Student: The target is an HTH domain-containing protein from Bacillaceae: MKKLTAYNADVQKYMQRNRLSTQKKYEIMDTMRKRVDDTNQSFESLFPSQSKRKGVMDHIVYMLSGNGICKISAETLASKADCSVRTVTDTVRALKQTGEILVAGLADGKNKYVFVLKTHPNFTIIMKEVFYLDT

The starting design is an 88-residue minibinder: SIEEEFKKLKKELEEVLTMPLSKKERKKVKEAIKVLKKFKKIYKKYSEEEVENILYFIEWLAVLADDNPFPEELGKKKLEKLYDKLAK

In silico complex, binder last:
């Protein structure tokens, strides 16, 4: 299966006027927790309270609280959350495991994650416009 | 309203300070709050559209990931200069 990628310019279009909201962040996190706990997974086990992993997840969800897509390097996430890059990669693996966050890369840029929130109202249009996929 | 936008952004930046942040990132957010307070004193010199653009610019610099996505055609360089002046 091919790794999903996006062009920087396509992601950048969604970063303009990307108004982030801590209120929306908490709503998204609450929805994710309920959906994850409704499966054979445990949100608390994946993202323990007071852990650096929970901190990284917190930053990722915050960046998704606007338009539902963001791009950021592992190094920048580590700096923001005050943790190691290993903690960032572990967190991204855990987020992929939840099935709630789509994780892609950049086709024409530096090594950055591209995150998309699957439950965001923009998910279908993002998949079409950024990834050229009909969903 | 503009007054509601100032209040909303100030609250957002203060909430960001409660998140896990490195010392460097915490300093960036504190600087953005300082700039916001100073801009509130002079914002009436600007049009409503300009104020909205400046507030968005302040917000993005506080949470800037790797790139500043602010459009060059909306005066990115002019806003960088204003920001630096207010940050002093």
């Amino acid at each position: 299966m091919k790794k999903l990628t996006a062009y920087n310019a396509d992601v950048q279009k969604y970063m303009q006027r990307n108004r982030l909201s801590t209120q929306k962040k908490y709503e998204i996190m609450d929805t994710m927790r309920k959906r994850v706990d409704d499966t054979n997974q445990s949100f608390e086990s994946l993202f323990p309270s007071q852990s650096k992993r929970k901190g990284v997840m917190d930053h990722i969800v915050y960046m998704l609280s606007g338009n539902g897509i963001c791009k950021i390097s592992a190094e920048t996430l580590a700096s923001k959350a005050d943790c190691s890059v290993r903690t960032v990669t572990d967190t991204v693996r855990a987020l992929k495991q939840t099935g709630e966050i789509l994780v892609a890369g950049l086709a024409d840029g530096k090594n950055k994650y591209v995150f998309v929130l699957k439950t965001h109202p923009n998910f279908t249009i993002i998949m079409k416009e950024v990834f050229y996929l009909d969903t | 309203s503009i007054e509601e936008e100032f209040k909303k952004l100030k609250k957002e930046l203060e909430e960001v300070l409660t998140m896990p942040l490195s010392k460097k990132e915490r300093k960036k957010v504190k600087e953005a709050i300082k700039v916001l307070k100073k801009f509130k004193k002079i914002y009436k010199k600007y049009s409503e559209e300009e104020v909205e653009n400046i507030l968005y610019f302040i917000e993005w610099l506080a949470v800037l990931a790797d790139d500043n996505p602010f459009p060059e055609e909306l005066g990115k360089k002019k806003l960088e200069k204003l920001y630096d002046k207010l940050a002093k």

How does it sit?

Tutor: Structures and binding changes here all come from computation, not lab measurement. In the binder's first helix, E12 hydrogen bonds to target T22 and Y62. The following loop lies along target H59 and K80, the third helix meets target R17 and R19, and binder D66 and D67, in a later loop, form salt bridges with target lysines.

Student: Binder E5 pairs with target R19, E12 bonds to target T22 and Y62, and L64's backbone bonds to target K80. Should E5L/E12M/L64A be considered a predicted gain in binding?

Tutor: No, it is predicted to lose binding, and has no reliable placement. Leucine and methionine cannot reproduce the glutamates' polar bonds, which may explain it. The starting design remains the parent, the best so far, on which the next mutations are made.

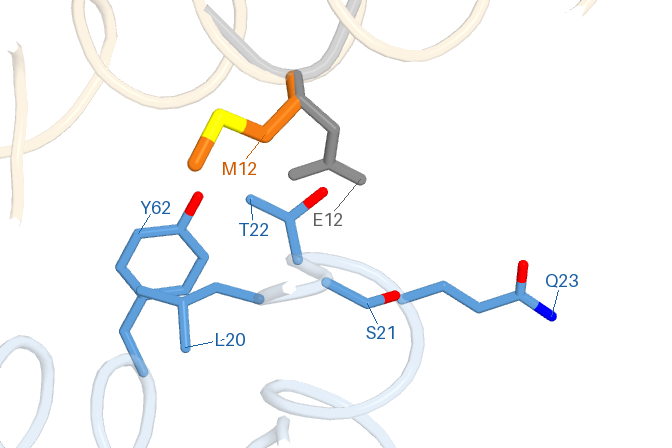
E12M laid onto the parent's pose near target T22 and Y62, with the old side chain gray, the new one orange and target residues blue. Throughout, dashed lines are the polar contacts of just the one model drawn; a bond that most other predictions lack is treated as absent in the text.

Student: Binder P20 bonds through its backbone to target H59, and E59 forms a salt bridge with target R19. Is the predicted effect of P20L/E59Q on affinity positive, negative or null?

Tutor: Strongly positive in the model, so this becomes the parent. Binder L20 keeps the backbone bond and packs against target K52, G55 and A81, while Q59 trades the salt bridge for a bond to target L20's backbone. Leucine probably fills space that proline cannot reach, though either mutation could contribute.

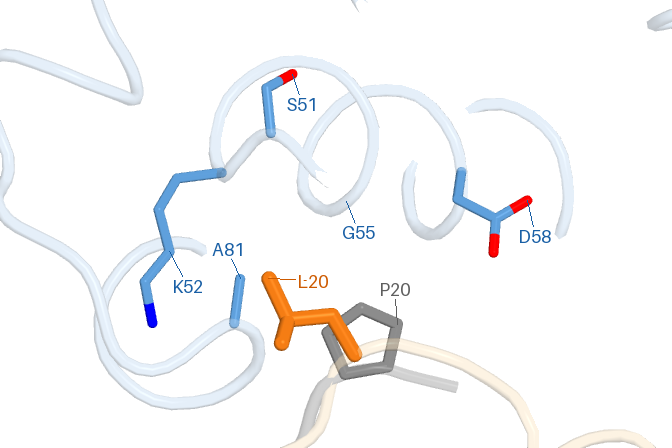
P20L beside target K52, G55 and A81.

Student: E12Y/L20W changes the binder glutamate at target T22 and the leucine at target G55. Would it be preferred over the parent?

Tutor: No, the parent is predicted to bind far better. The variant finds no dependable pose. Tyrosine removes a carboxylate, and tryptophan may be too bulky for leucine's place.

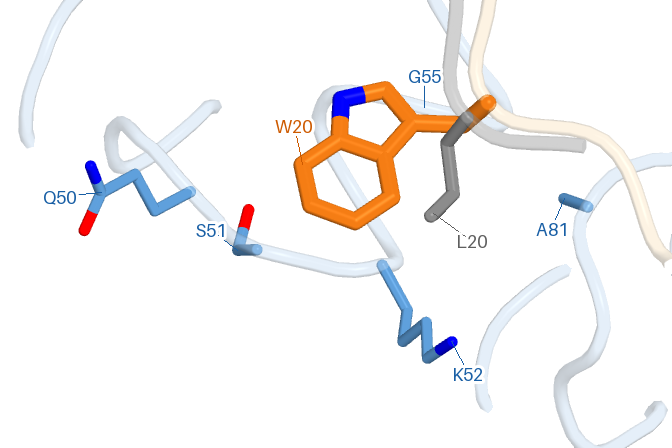
L20W near target K52, G55 and A81.

Student: Binder E15 touches target T22 and bonds to Y26; T18 grazes target Y26, and L21 grazes target H59 and K80. True or false: E15Q/T18S/L21N would outperform the parent.

Tutor: False, it is expected to underperform. Binder Q15 bonds to target T22, N21 meets target D82, and S18 has no lasting contact. Binder L20 loses target K52 and G55, so the loop may sit less snugly.

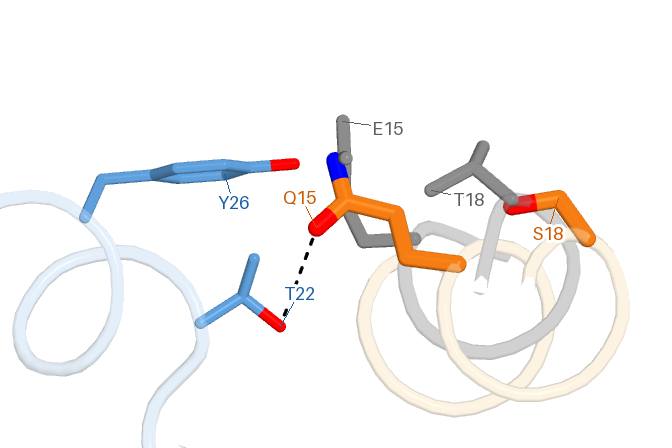
E15Q and T18S beside target T22 and Y26.

Student: Binder E52 pairs with target R19, while D67 contacts target K71, I72, T76 and K112. How does E52D/D67T change affinity?

Tutor: It probably lowers it sharply, and the model cannot place the binder with confidence. Shortening one acid and removing the other may cost both salt bridges with nothing in return.

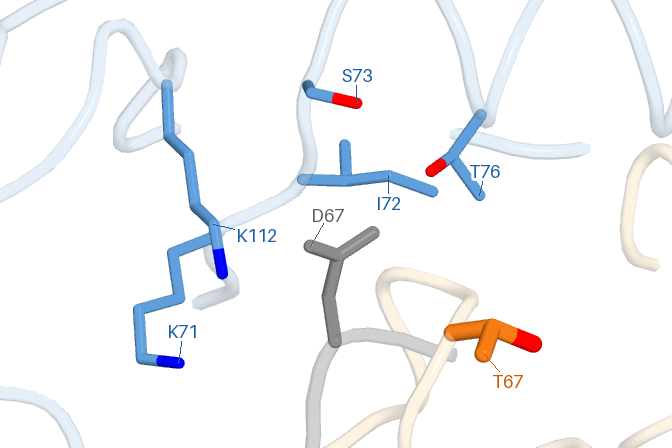
D67T laid onto the parent's pose near target I72, T76 and K112.

Student: Binder E15 lies against target T22 and Y26, and D66 touches target T76 and pairs with K80. Does E15Y/D66W count as a predicted gain?

Tutor: Yes, it gains predicted binding and becomes the parent. Binder Y15 packs against target T22, K25 and Y62, also bonding to K25. W66 rests on target T76 without the salt bridge. The rings plausibly bury more surface, but their shares cannot be separated.

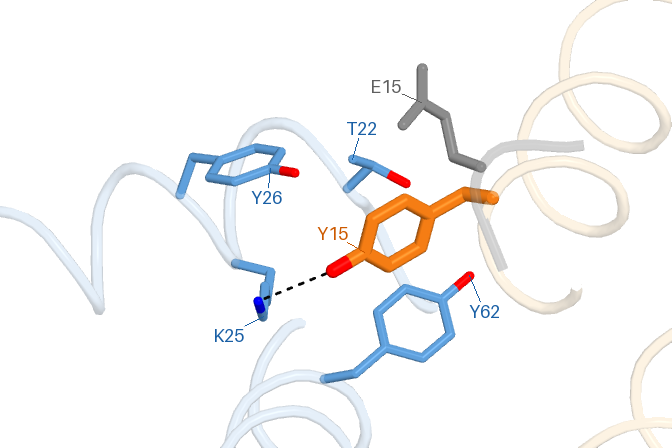
E15Y among target T22, K25, Y26 and Y62.

Student: Besides that Y15, the binder has Q59 now just brushing target R19 and L20, and D67 bonding to target K71, S73, T76 and K112. Is Y15N/Q59Y/D67Y positive, negative or null?

Tutor: Positive, by prediction, and all three carry forward. Binder N15 bonds to target T22. Y59 lies against target R19 and bonds to target L20's backbone. Y67 packs on target M15, M63 and I72, with W66 also reaching M63. Covering this greasy patch may repay the lost polar bonds, which threonine at 67 was probably too small to do.

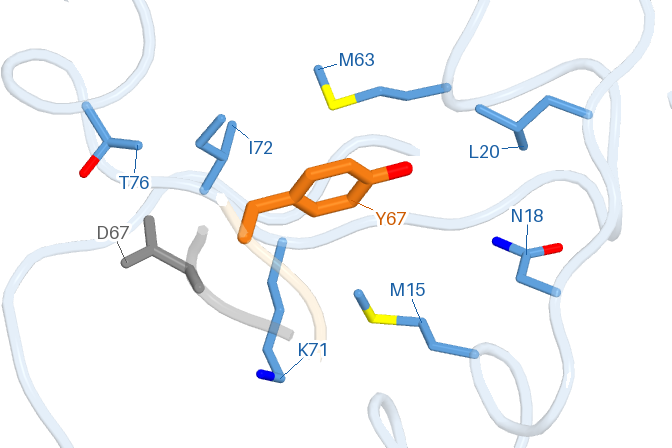
D67Y beside target M15, M63 and I72.

Student: Binder E12 holds target T22 and Y62, Y59 covers target R19, and L74 touches target R17. Would E12D/Y59G/L74Y be preferred over the parent?

Tutor: No, the parent is far ahead in predicted binding. Binder D12 keeps target T22 but misses Y62, Y74 still touches target R17, and G59 makes no stable contact. Losing the ring at 59 and some reach at 12 could both matter.

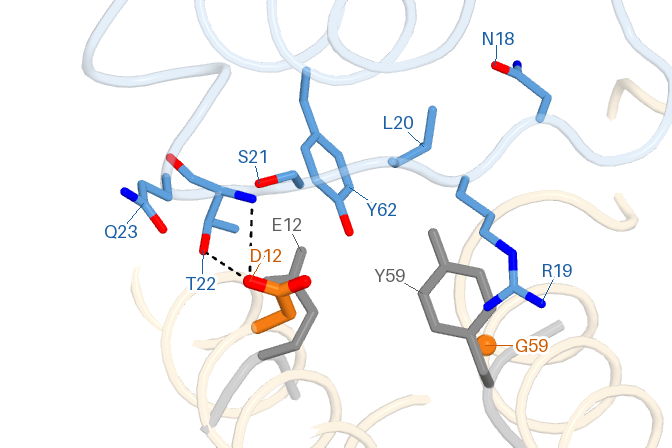
E12D and Y59G near target R19, T22 and Y62.

Student: Binder Y56 packs on target R17 and R19 and bonds to N18's backbone; Y67 covers target M15, M63 and I72. True or false: Y56F/Y67V would beat the parent.

Tutor: False, it is predicted to fall far short. Binder F56, lacking the hydroxyl, loses the bond and retains only target R19. V67 touches the same residues as tyrosine, though presumably with less area.

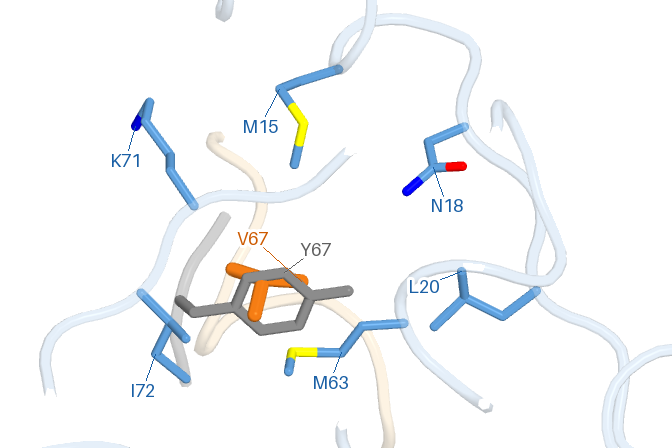
Y67V beside target M15, M63 and I72.

Student: With binder E12 bonded to target T22 and Y62, and P69 against target Q12, how does E12D/P69D change affinity?

Tutor: It probably lowers it a great deal. Here binder D12 keeps the hydrogen bonds, so those do not explain the drop. D69 leaves target Q12, and binder Y56, L64 and W66 each lose a contact. Proline may help hold that loop in shape.

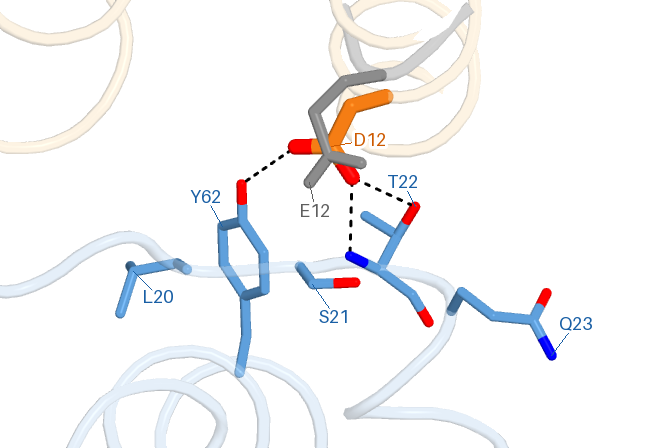
E12D beside target T22 and Y62.

Student: Binder N15 bonds to target T22, and N68 to target Q12 and M15's backbone. Should we expect N15H/N68D to gain binding?

Tutor: No, it loses heavily in the prediction. Binder H15 packs on target T22, K25 and Y26 and bonds to K25, rather as tyrosine did. D68 loses both hydrogen bonds, and Y67 slips off target M15. I suspect position 68, since aspartate lacks asparagine's hydrogen-bond donor.

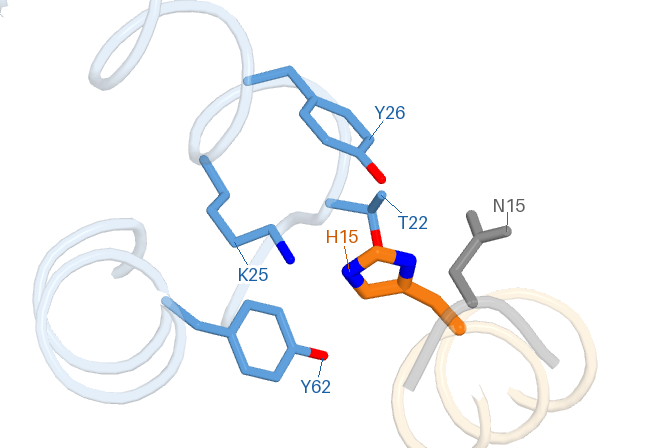
N15H among target T22, K25 and Y26.

Student: E12L/P69N replaces the binder's contacts with target T22 and Y62 at one end and target Q12 at the other. Positive, negative or null?

Tutor: Strongly negative in the model, with no trustworthy pose. Leucine's side chain cannot accept hydrogen bonds, and losing proline may loosen the loop.

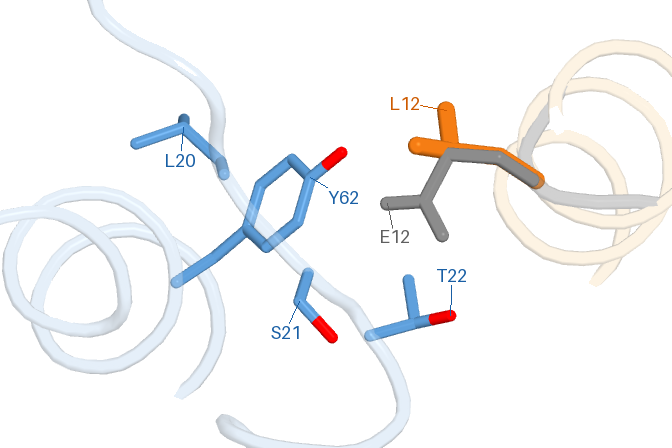
E12L laid onto the parent's pose near target T22 and Y62.

Student: Binder E25 pairs with target K80, W66 spans target M63, I72, T76, L77 and K80, and L74 touches target R17. Would E25W/W66V/L74Q be favored over the parent?

Tutor: No, the parent is expected to bind much better. Binder W25 touches target H59 and K80 but has no charge to pair, V66 reaches only target T76 and K80, and Q74 leaves target R17. Valine seems too small for tryptophan's site, though all three give something up.

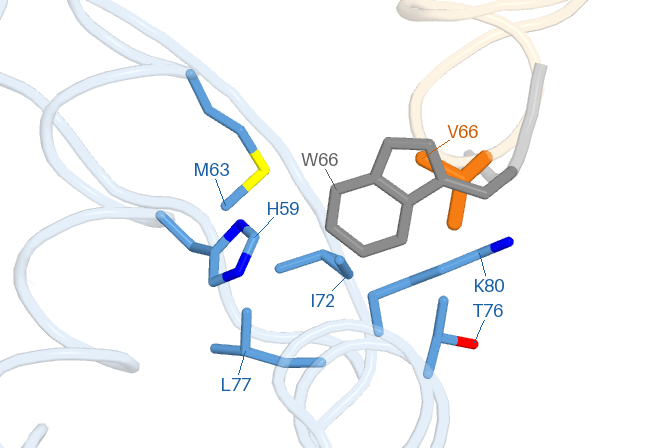
W66V near target M63, I72, T76, L77 and K80.

Student: Binder E12 grips target T22 and Y62, while S22 shares a backbone bond with target K80 and touches D82. True or false: E12H/S22A would outperform the parent.

Tutor: False, its predicted binding is far weaker. Binder A22 keeps serine's contacts, whereas H12 bonds only to target Y62. That points toward the lost hold on target T22.

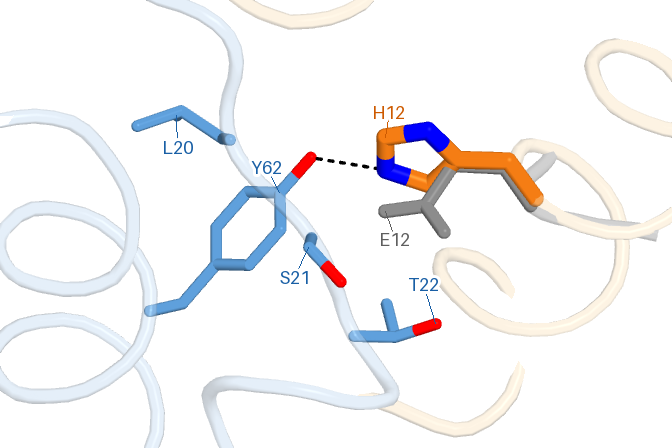
E12H near target S21, T22 and Y62.

Student: Binder L21 touches target K80, L64 packs on target N18 and L20, and N68 bonds to target Q12 and M15. What does L21F/L64G/N68A do to affinity?

Tutor: It probably cuts it severely. Binder G64 loses its packing and A68 only skims target M15. F21 moves onto target G55 and A81, perhaps crowding binder L20, which loses target K52, G55 and H59.

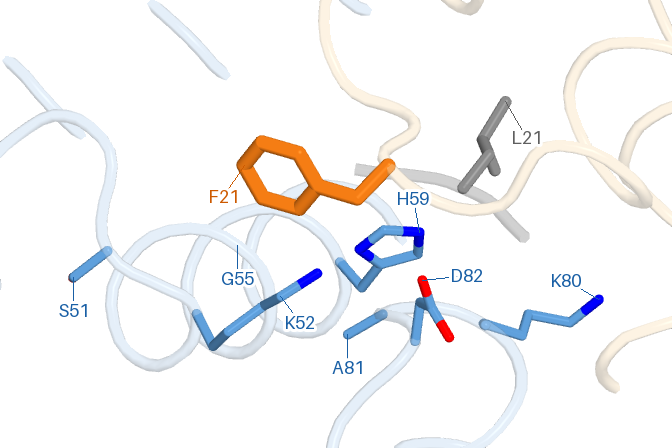
L21F near target G55, K80 and A81.

Student: Binder L20 sits on target K52, G55 and A81, S22 meets target K80 and D82, and L74 meets target R17. Is L20F/S22D/L74I a predicted gain?

Tutor: No, it is a large predicted loss. Binder F20 touches target S51 and G55 but misses K52 and A81, and I74 hardly reaches target R17. D22 loses the backbone bond and places an acid beside target D82, where repulsion is plausible.

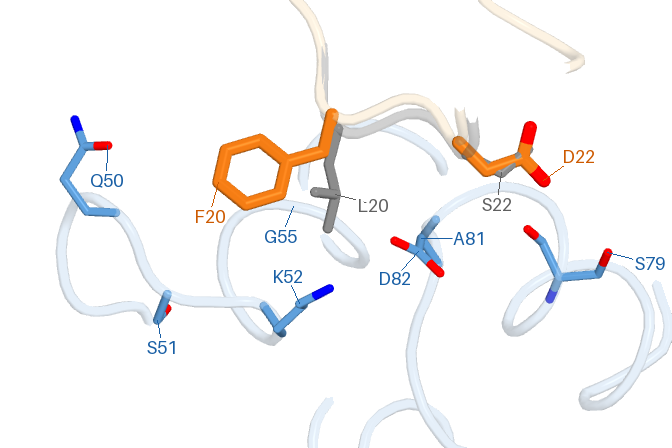
L20F and S22D near target S51, G55, A81 and D82.

Student: Binder I42 makes no steady contact, Y67 covers target M15, M63 and I72, and P69 touches target Q12. Is I42K/Y67D/P69D positive, negative or null?

Tutor: Strongly negative, as computed, and the pose shifts. Binder K42 and D67 have no stable partners, and D69 only brushes target K112. Aspartate at 67 does not recover its earlier bonds, so the greasy patch apparently loses cover without compensation.

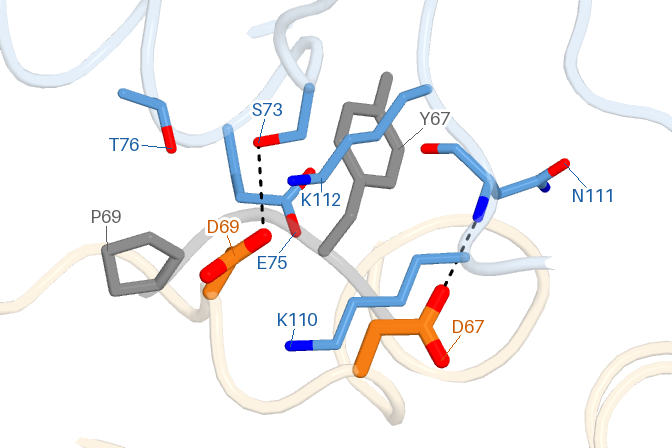
Y67D and P69D, with the parent laid onto the variant's pose, near target T76 and K112.

Student: Binder L20 packs on target K52, G55 and A81, and W66 spans the surface from target M63 to K80. Would L20D/W66S be preferred over the parent?

Tutor: No, the parent is predicted to bind far better. Binder D20 keeps the backbone bond and gains a salt bridge with target K52, but S66 scarcely reaches target T76 and K80. One charge pair seems a poor trade for packing at both sites.

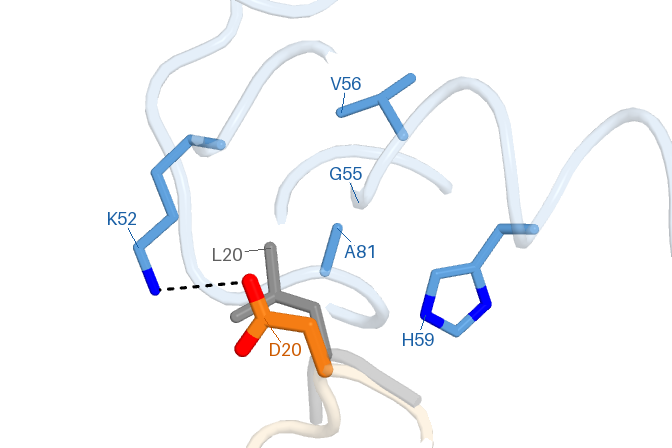
L20D near target K52, G55, H59 and A81.

Student: Which design is best overall, and what does this target want?

Tutor: The one produced by Y15N/Q59Y/D67Y, which differs from the start by E15N/P20L/E59Y/D66W/D67Y. Its modelled interface is confident, and its predicted binding is far better than the start's. Its sequence is: SIEEEFKKLKKELENVLTMLLSKKERKKVKEAIKVLKKFKKIYKKYSEEEVENILYFIYWLAVLAWYNPFPEELGKKKLEKLYDKLAK

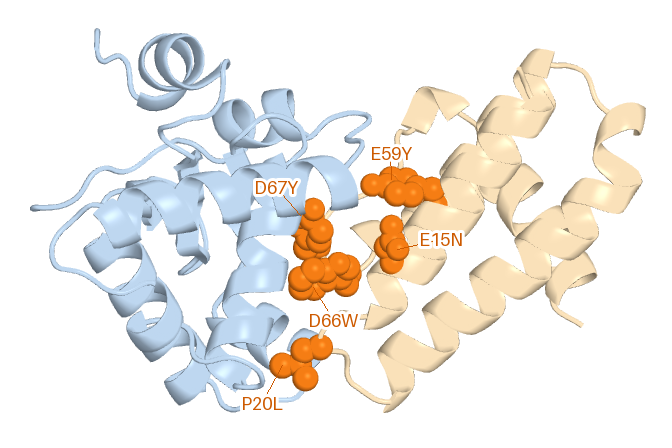
The whole final complex, with the target pale blue, the binder pale orange and the side chains that differ from the start as orange spheres.

Tutor: Mutations always came in groups, so each position's role is an inference. The predictions favor large aromatics at binder 66 and 67, over target M15, M63, I72 and L77, and leucine at binder 20, against target K52, G55 and A81. They favor tyrosines at binder 56 and 59, which both pack on target R19 and bond to the backbone nearby.

Around that packing, they favor keeping binder E12 for target T22 and Y62, N68 and P69 for target Q12, and E25 for target K80. Binder 15 appears more flexible, since both tyrosine and asparagine feature in improved designs.

They disfavor replacing binder E12, shrinking the side chains at 59, 64, 66 or 67, putting a ring or an acid at 20, and setting an acid beside target D82. Every predicted improvement gives up a salt bridge and adds packing, so charge pairing alone is a poor guide on this lysine- and arginine-rich surface.